Side-chain replacements in a minibinder against UPF0147 protein LS215_1454

The surface covered by the binder was a mostly helical face of UPF0147 protein LS215_1454 from Saccharolobus islandicus, where a tryptophan and an isoleucine lay among polar and charged side chains. The 69-residue minibinder met it mainly through its first and third helices. All structures and binding outcomes described here came from a predictive model, and none was measured.

Target sequence: MSMPYDNEAKIKQAVILLQKIVNDTSVPRNIRRAATDAIRNLQDLGLSPAVRAANAIGILEDISQDPNMPTHARISIWNVVSILETVKD

Starting binder sequence: SDDDDDYYDYGSPAYYAYMRRTLSQNVEASLRKKGLPELVEPYLSLIERTPDAEIEALADILFDLFFRQ

The two are predicted to dock like this:
């Protein structure tokens, strides 16, 4: 369904949004670390786009349950996950 | 553009506008994915009419209802 070009554009957009979280000092360090890990997974070119997206979603879904997550970070993570859910091989 | 376009001042009008836009986009996408497009307008109306003082509480509720659901 998704074209290969569309997948990489989506992953690039997800990385951009996650980098904002990583650089946001109002976000607790463990949450910023999870965003960094998600970026690392999204950029692992040894894996297909869908696998990269699935791995990143898993990290973000797990951290989304952290009670210390600020609402703005939670909503940004929701945005990232909604983009990544559309990445298909 | 100028510093912090993606890091709105908390409590500013721009922050609340960002919150409403992001909630509206994600709730609509979730409802359409669930096959419930008739619910889009009621939820977007709720987001629009919710005062700034309550929008973060609404965001937390909507996240719990729609994130990965």
């Amino acid at each position: 369904m998704s074209m290969p070009y569309d997948n990489e554009a989506k992953i690039k957009q997800a990385v951009i949004l996650l980098q904002k979280i990583v650089n946001d000092t109002s976000v607790p360090r463990n949450i910023r670390r999870a965003a960094t890990d998600a970026i690392r997974n999204l950029q692992d070119l040894g894996l297909s786009p869908a696998v990269r997206a699935a791995n990143a979603i898993g990290i973000l879904e797990d951290i989304s349950q952290d009670p210390n997550m600020p609402t703005h970070a939670r909503i940004s993570i929701w945005n990232v996950v909604s983009i990544l859910e559309t990445v298909k091989d | 553009s100028d510093d912090d376009d993606d890091y709105y001042d908390y409590g500013s009008p721009a922050y609340y506008a960002y919150m409403r836009r992001t909630l509206s986009q994600n709730v609509e996408a979730s409802l359409r994915k669930k096959g419930l497009p008739e619910l889009v307008e009621p939820y977007l109306s709720l987001i629009e009419r919710t005062p700034d003082a309550e929008i973060e509480a609404l965001a937390d509720i909507l996240f719990d209802l729609f994130f990965r659901q």

Each design was made from, and compared with, the best binder so far, called the reference.

The first design replaced D with G at position 6, in the binder's opening loop, where the aspartate had formed a salt bridge with target K20. It ranked better and became the reference. The glycine only grazed target L17, while binder D5 settled against K20. A more flexible loop may have let the neighboring aspartate take over.

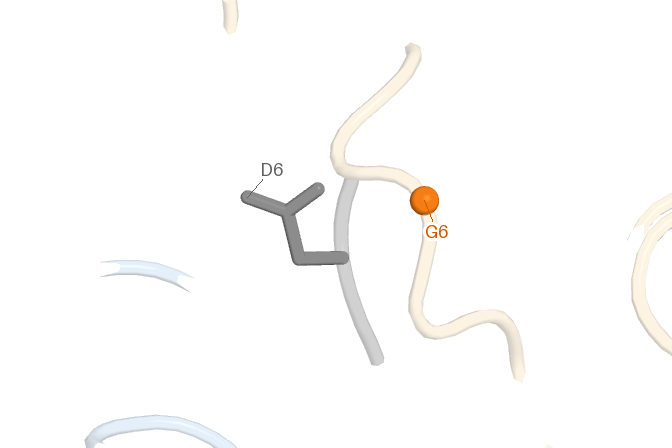
D to G at position 6, with the old binder overlaid on the new pose, old residue gray and new orange; target residues, blue in the close-ups, were too distant to draw. Only one of the repeated predictions is pictured each time, with dashes for its possible hydrogen bonds; the description keeps to bonds found in a majority of the models.

Three replacements came next: M to F at position 19 and V to F at position 27 in helix 1, and L to V at position 62 in helix 3. The methionine had rested on target I75, and the other two had brushed target W78. This design ranked far worse, and the model could not place it reliably. The added rings may have crowded the interface, but no single replacement could be blamed.

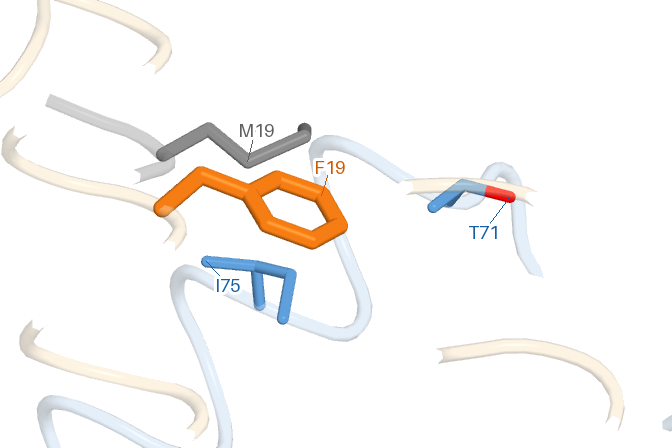
M to F at position 19, with target T71 and I75.

Helix 3 then received A to G at position 59, D to W at position 60 and F to V at position 66. The alanine had touched target I75, the aspartate had made a hydrogen bond to target T71 and a salt bridge to R74, and the phenylalanine had met target W78. The calculation disfavored the combination. Binder W60 lay against target R74 without either polar link, G59 hardly reached the target, and V66 still touched W78. Lost polar pairing and glycine's low helix propensity were both plausible costs.

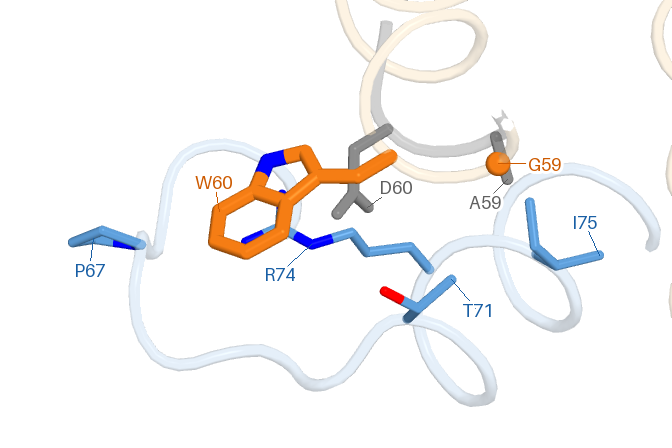
D to W at position 60 and A to G at position 59, with target T71, R74 and I75.

The next replacement was F to Y at position 63, where the helix 3 ring had sat against target S64, R74 and W78. Binding was predicted to be weaker. The tyrosine kept R74 and W78 and hydrogen-bonded to the S64 backbone, so its own contacts did not explain the result. Elsewhere, binder Y18 lost a hydrogen bond to target N79.

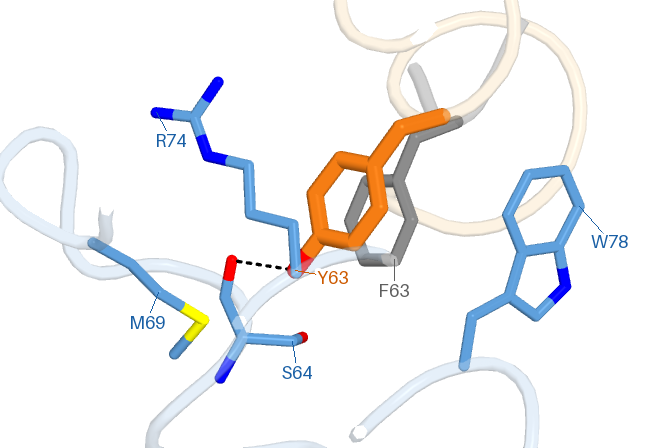
F to Y at position 63, with target S64, R74 and W78.

F to W at position 63 altered the same ring beside target S64, R74 and W78. Predicted to bind more tightly, this design became the reference. The tryptophan retained all three partners, and its broader ring perhaps covered them more fully.

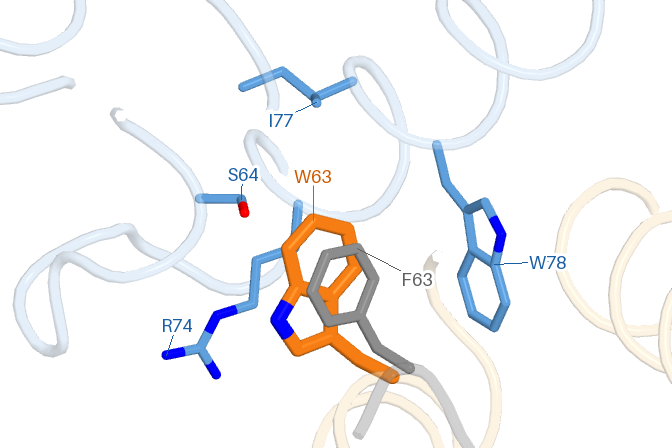
F to W at position 63, with target S64, R74, I77 and W78.

The following design combined D to N at position 60, W to Y at position 63 and F to L at position 66. The aspartate had engaged target T71 and R74, the tryptophan S64, R74 and W78, and the phenylalanine W78. It ranked slightly better, and all three replacements were carried forward. Binder N60 hydrogen-bonded to both T71 and R74, Y63 added a bond to the S64 backbone, and L66 stayed on W78. Since tyrosine alone had been disfavored, its value probably depended on its neighbors.

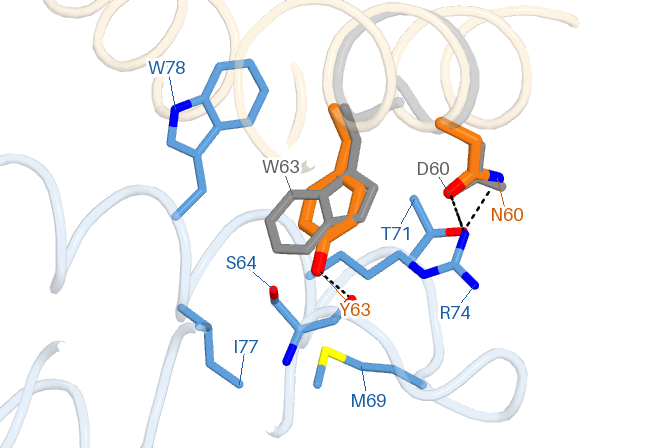
W to Y at position 63 and D to N at position 60, with target S64, T71, R74 and W78.

Y to H at position 63 then exchanged the ring that had bonded to the target S64 backbone and leaned on R74 and W78. The design ranked worse. Histidine kept the latter two contacts but lost S64, suggesting that it was too short to span the site.

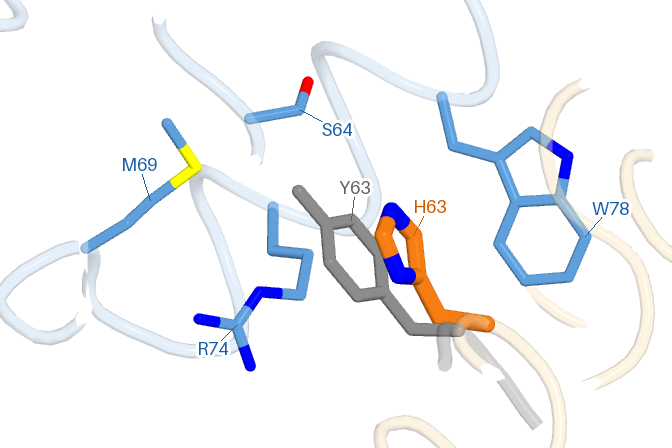
Y to H at position 63, with target S64, R74 and W78.

In helix 1, Y to H at position 18 replaced a tyrosine hydrogen-bonded to target S76. The calculation slightly favored it, making it the new reference. The histidine had no persistent target contact, so any benefit was probably indirect; a hydrogen bond did appear between binder S30 and target W78.

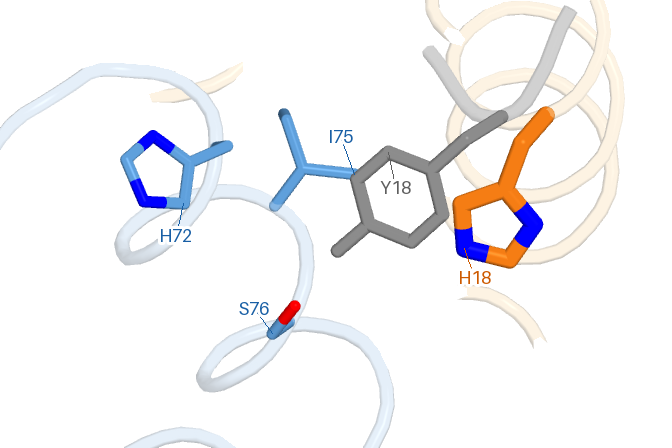
Y to H at position 18, with target H72, I75 and S76.

Back in the opening loop, D to Q at position 5 changed a residue whose backbone had hydrogen-bonded to target K20. The ranking was essentially unchanged, and the reference was kept. The glutamine bonded to target Q13 while binder D4 formed a salt bridge with K20, hinting that this acidic loop had several comparable arrangements.

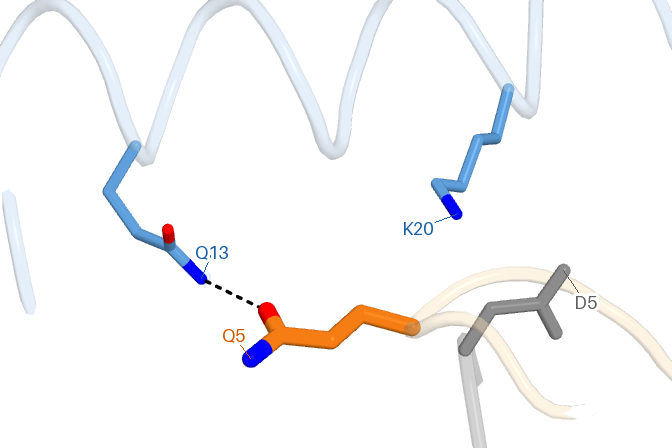
D to Q at position 5, with target Q13 and K20.

Another design made N to D at position 60, Y to F at position 63 and L to F at position 66, restoring the starting residues there. The asparagine had bonded to target T71 and R74, the tyrosine to target S64, and the leucine had touched W78. Weaker binding was predicted. Binder D60 regained its salt bridge and both phenylalanines met W78, but the S64 bond vanished, as did the contacts of binder V27 and S30 with W78. The reference's trio seemed to fit better as a set.

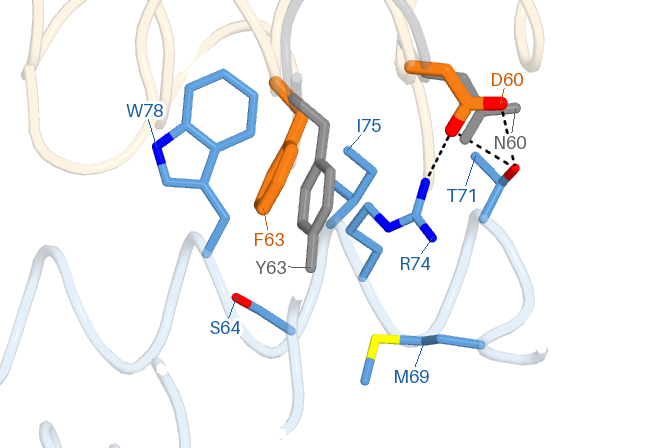
Y to F at position 63 and N to D at position 60, with target S64, T71, R74 and W78.

Next came M to S at position 19, N to L at position 26 and E to S at position 56. In helix 1, the methionine had touched target T71 and H72, while the asparagine had lain against target W78 and hydrogen-bonded to N79 and the I75 backbone. The helix 3 glutamate had touched T71. The design was strongly disfavored, with no dependable bound arrangement. Leucine's side chain could not form hydrogen bonds and the serines offered less packing surface, though these possible costs could not be separated.

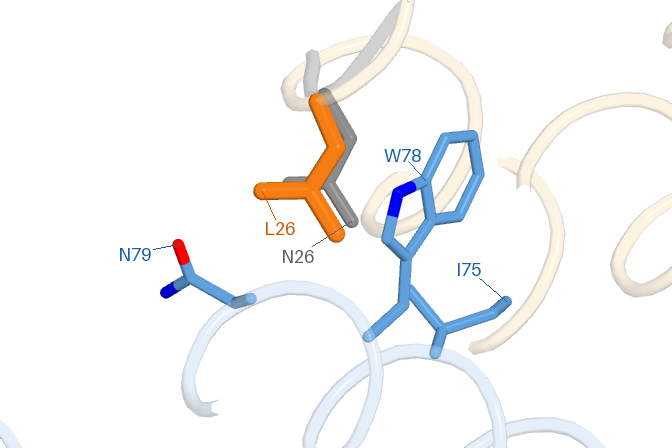
N to L at position 26, with the old binder overlaid on the new pose, beside target I75, W78 and N79.

At the end of helix 3, F to R at position 67 replaced a ring nestled against target S64, W78 and V81. This ranked far worse. The arginine still touched W78 and V81 and formed salt bridges with target E61 and E85, but binder V27 and S30 lost hold of W78. The new charge pairs apparently could not compensate for removing a hydrophobic ring from a largely nonpolar patch.

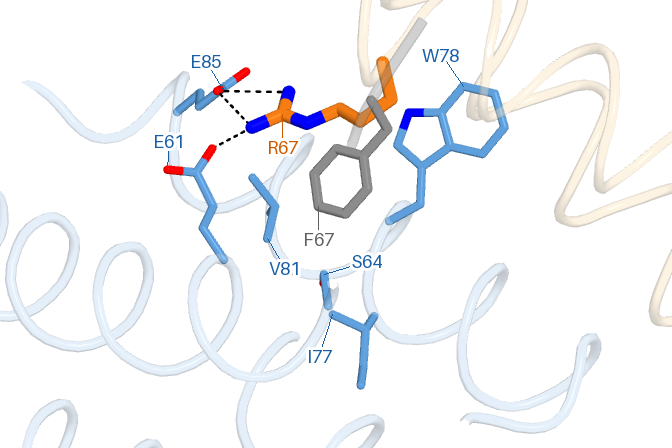
F to R at position 67, with target E61, W78, V81 and E85.

S to A at position 30 changed the helix 1 serine that had hydrogen-bonded to target W78. The calculation had no clear preference, so the reference stood. Alanine only skimmed W78, implying that the bond had contributed little.

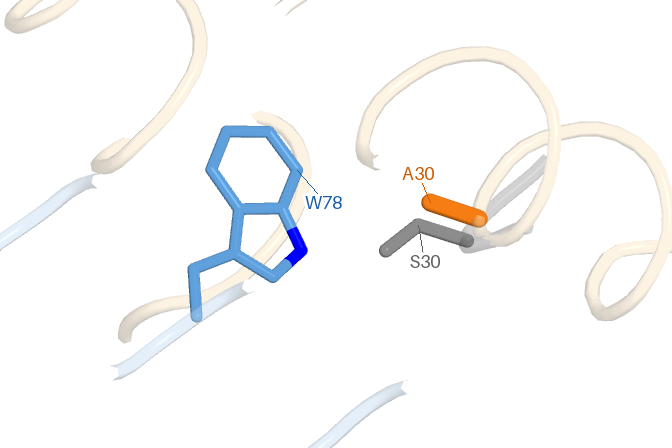
S to A at position 30, with target W78.

Farther along helix 1, K to Y at position 33 replaced a lysine salt-bridged to target E85. Predicted binding was slightly weaker. The tyrosine scarcely reached E85, and the lost charge pair was a likely cause.

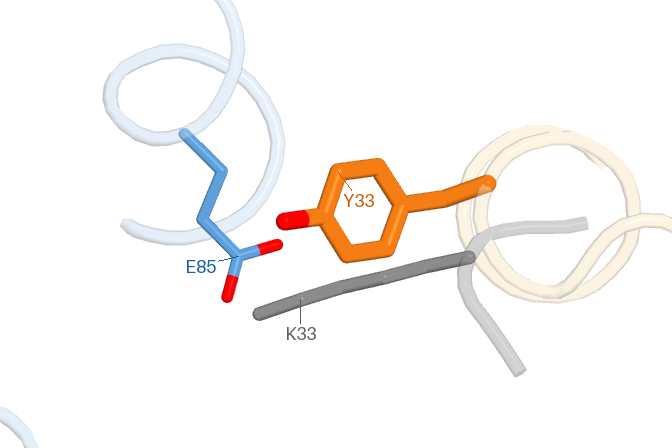
K to Y at position 33, with target E85.

The best design overall carried D to G at position 6, Y to H at position 18, D to N at position 60, F to Y at position 63 and F to L at position 66. It ranked far better than the start, and its interface was predicted with confidence.

Final binder sequence: SDDDDGYYDYGSPAYYAHMRRTLSQNVEASLRKKGLPELVEPYLSLIERTPDAEIEALANILYDLLFRQ

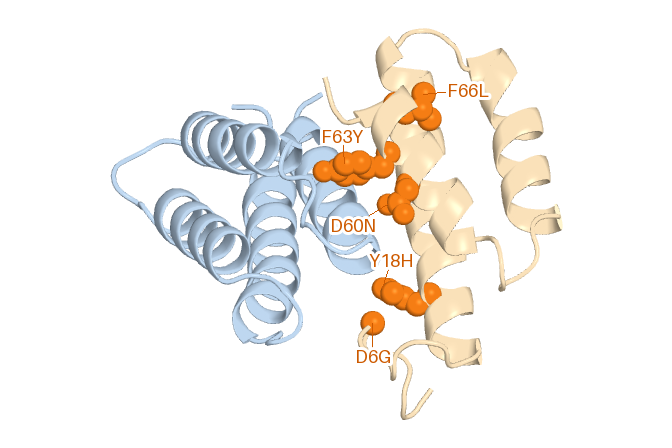
The final complex, with the target pale blue, the binder pale orange and side chains differing from the start as orange spheres.

The predictions favored a binder that surrounded target W78 with hydrophobic side chains, supplied here by L23, V27, L62, Y63, L66 and F67. Binder position 63 suited a large aromatic ring: tryptophan as a lone replacement, or tyrosine together with N60 and L66. Polar binder residues bordered this core, with N26 meeting target N79, N60 meeting T71 and R74, and K33 meeting E85. Glycine was favored at position 6 and histidine slightly at 18, while positions 5 and 30 tolerated the replacements tried. The calculations argued against arginine at 67, histidine at 63 and, mildly, tyrosine at 33. They also disfavored combinations that added bulk at 19 and 27 or removed the polar side chains at 26 or 60.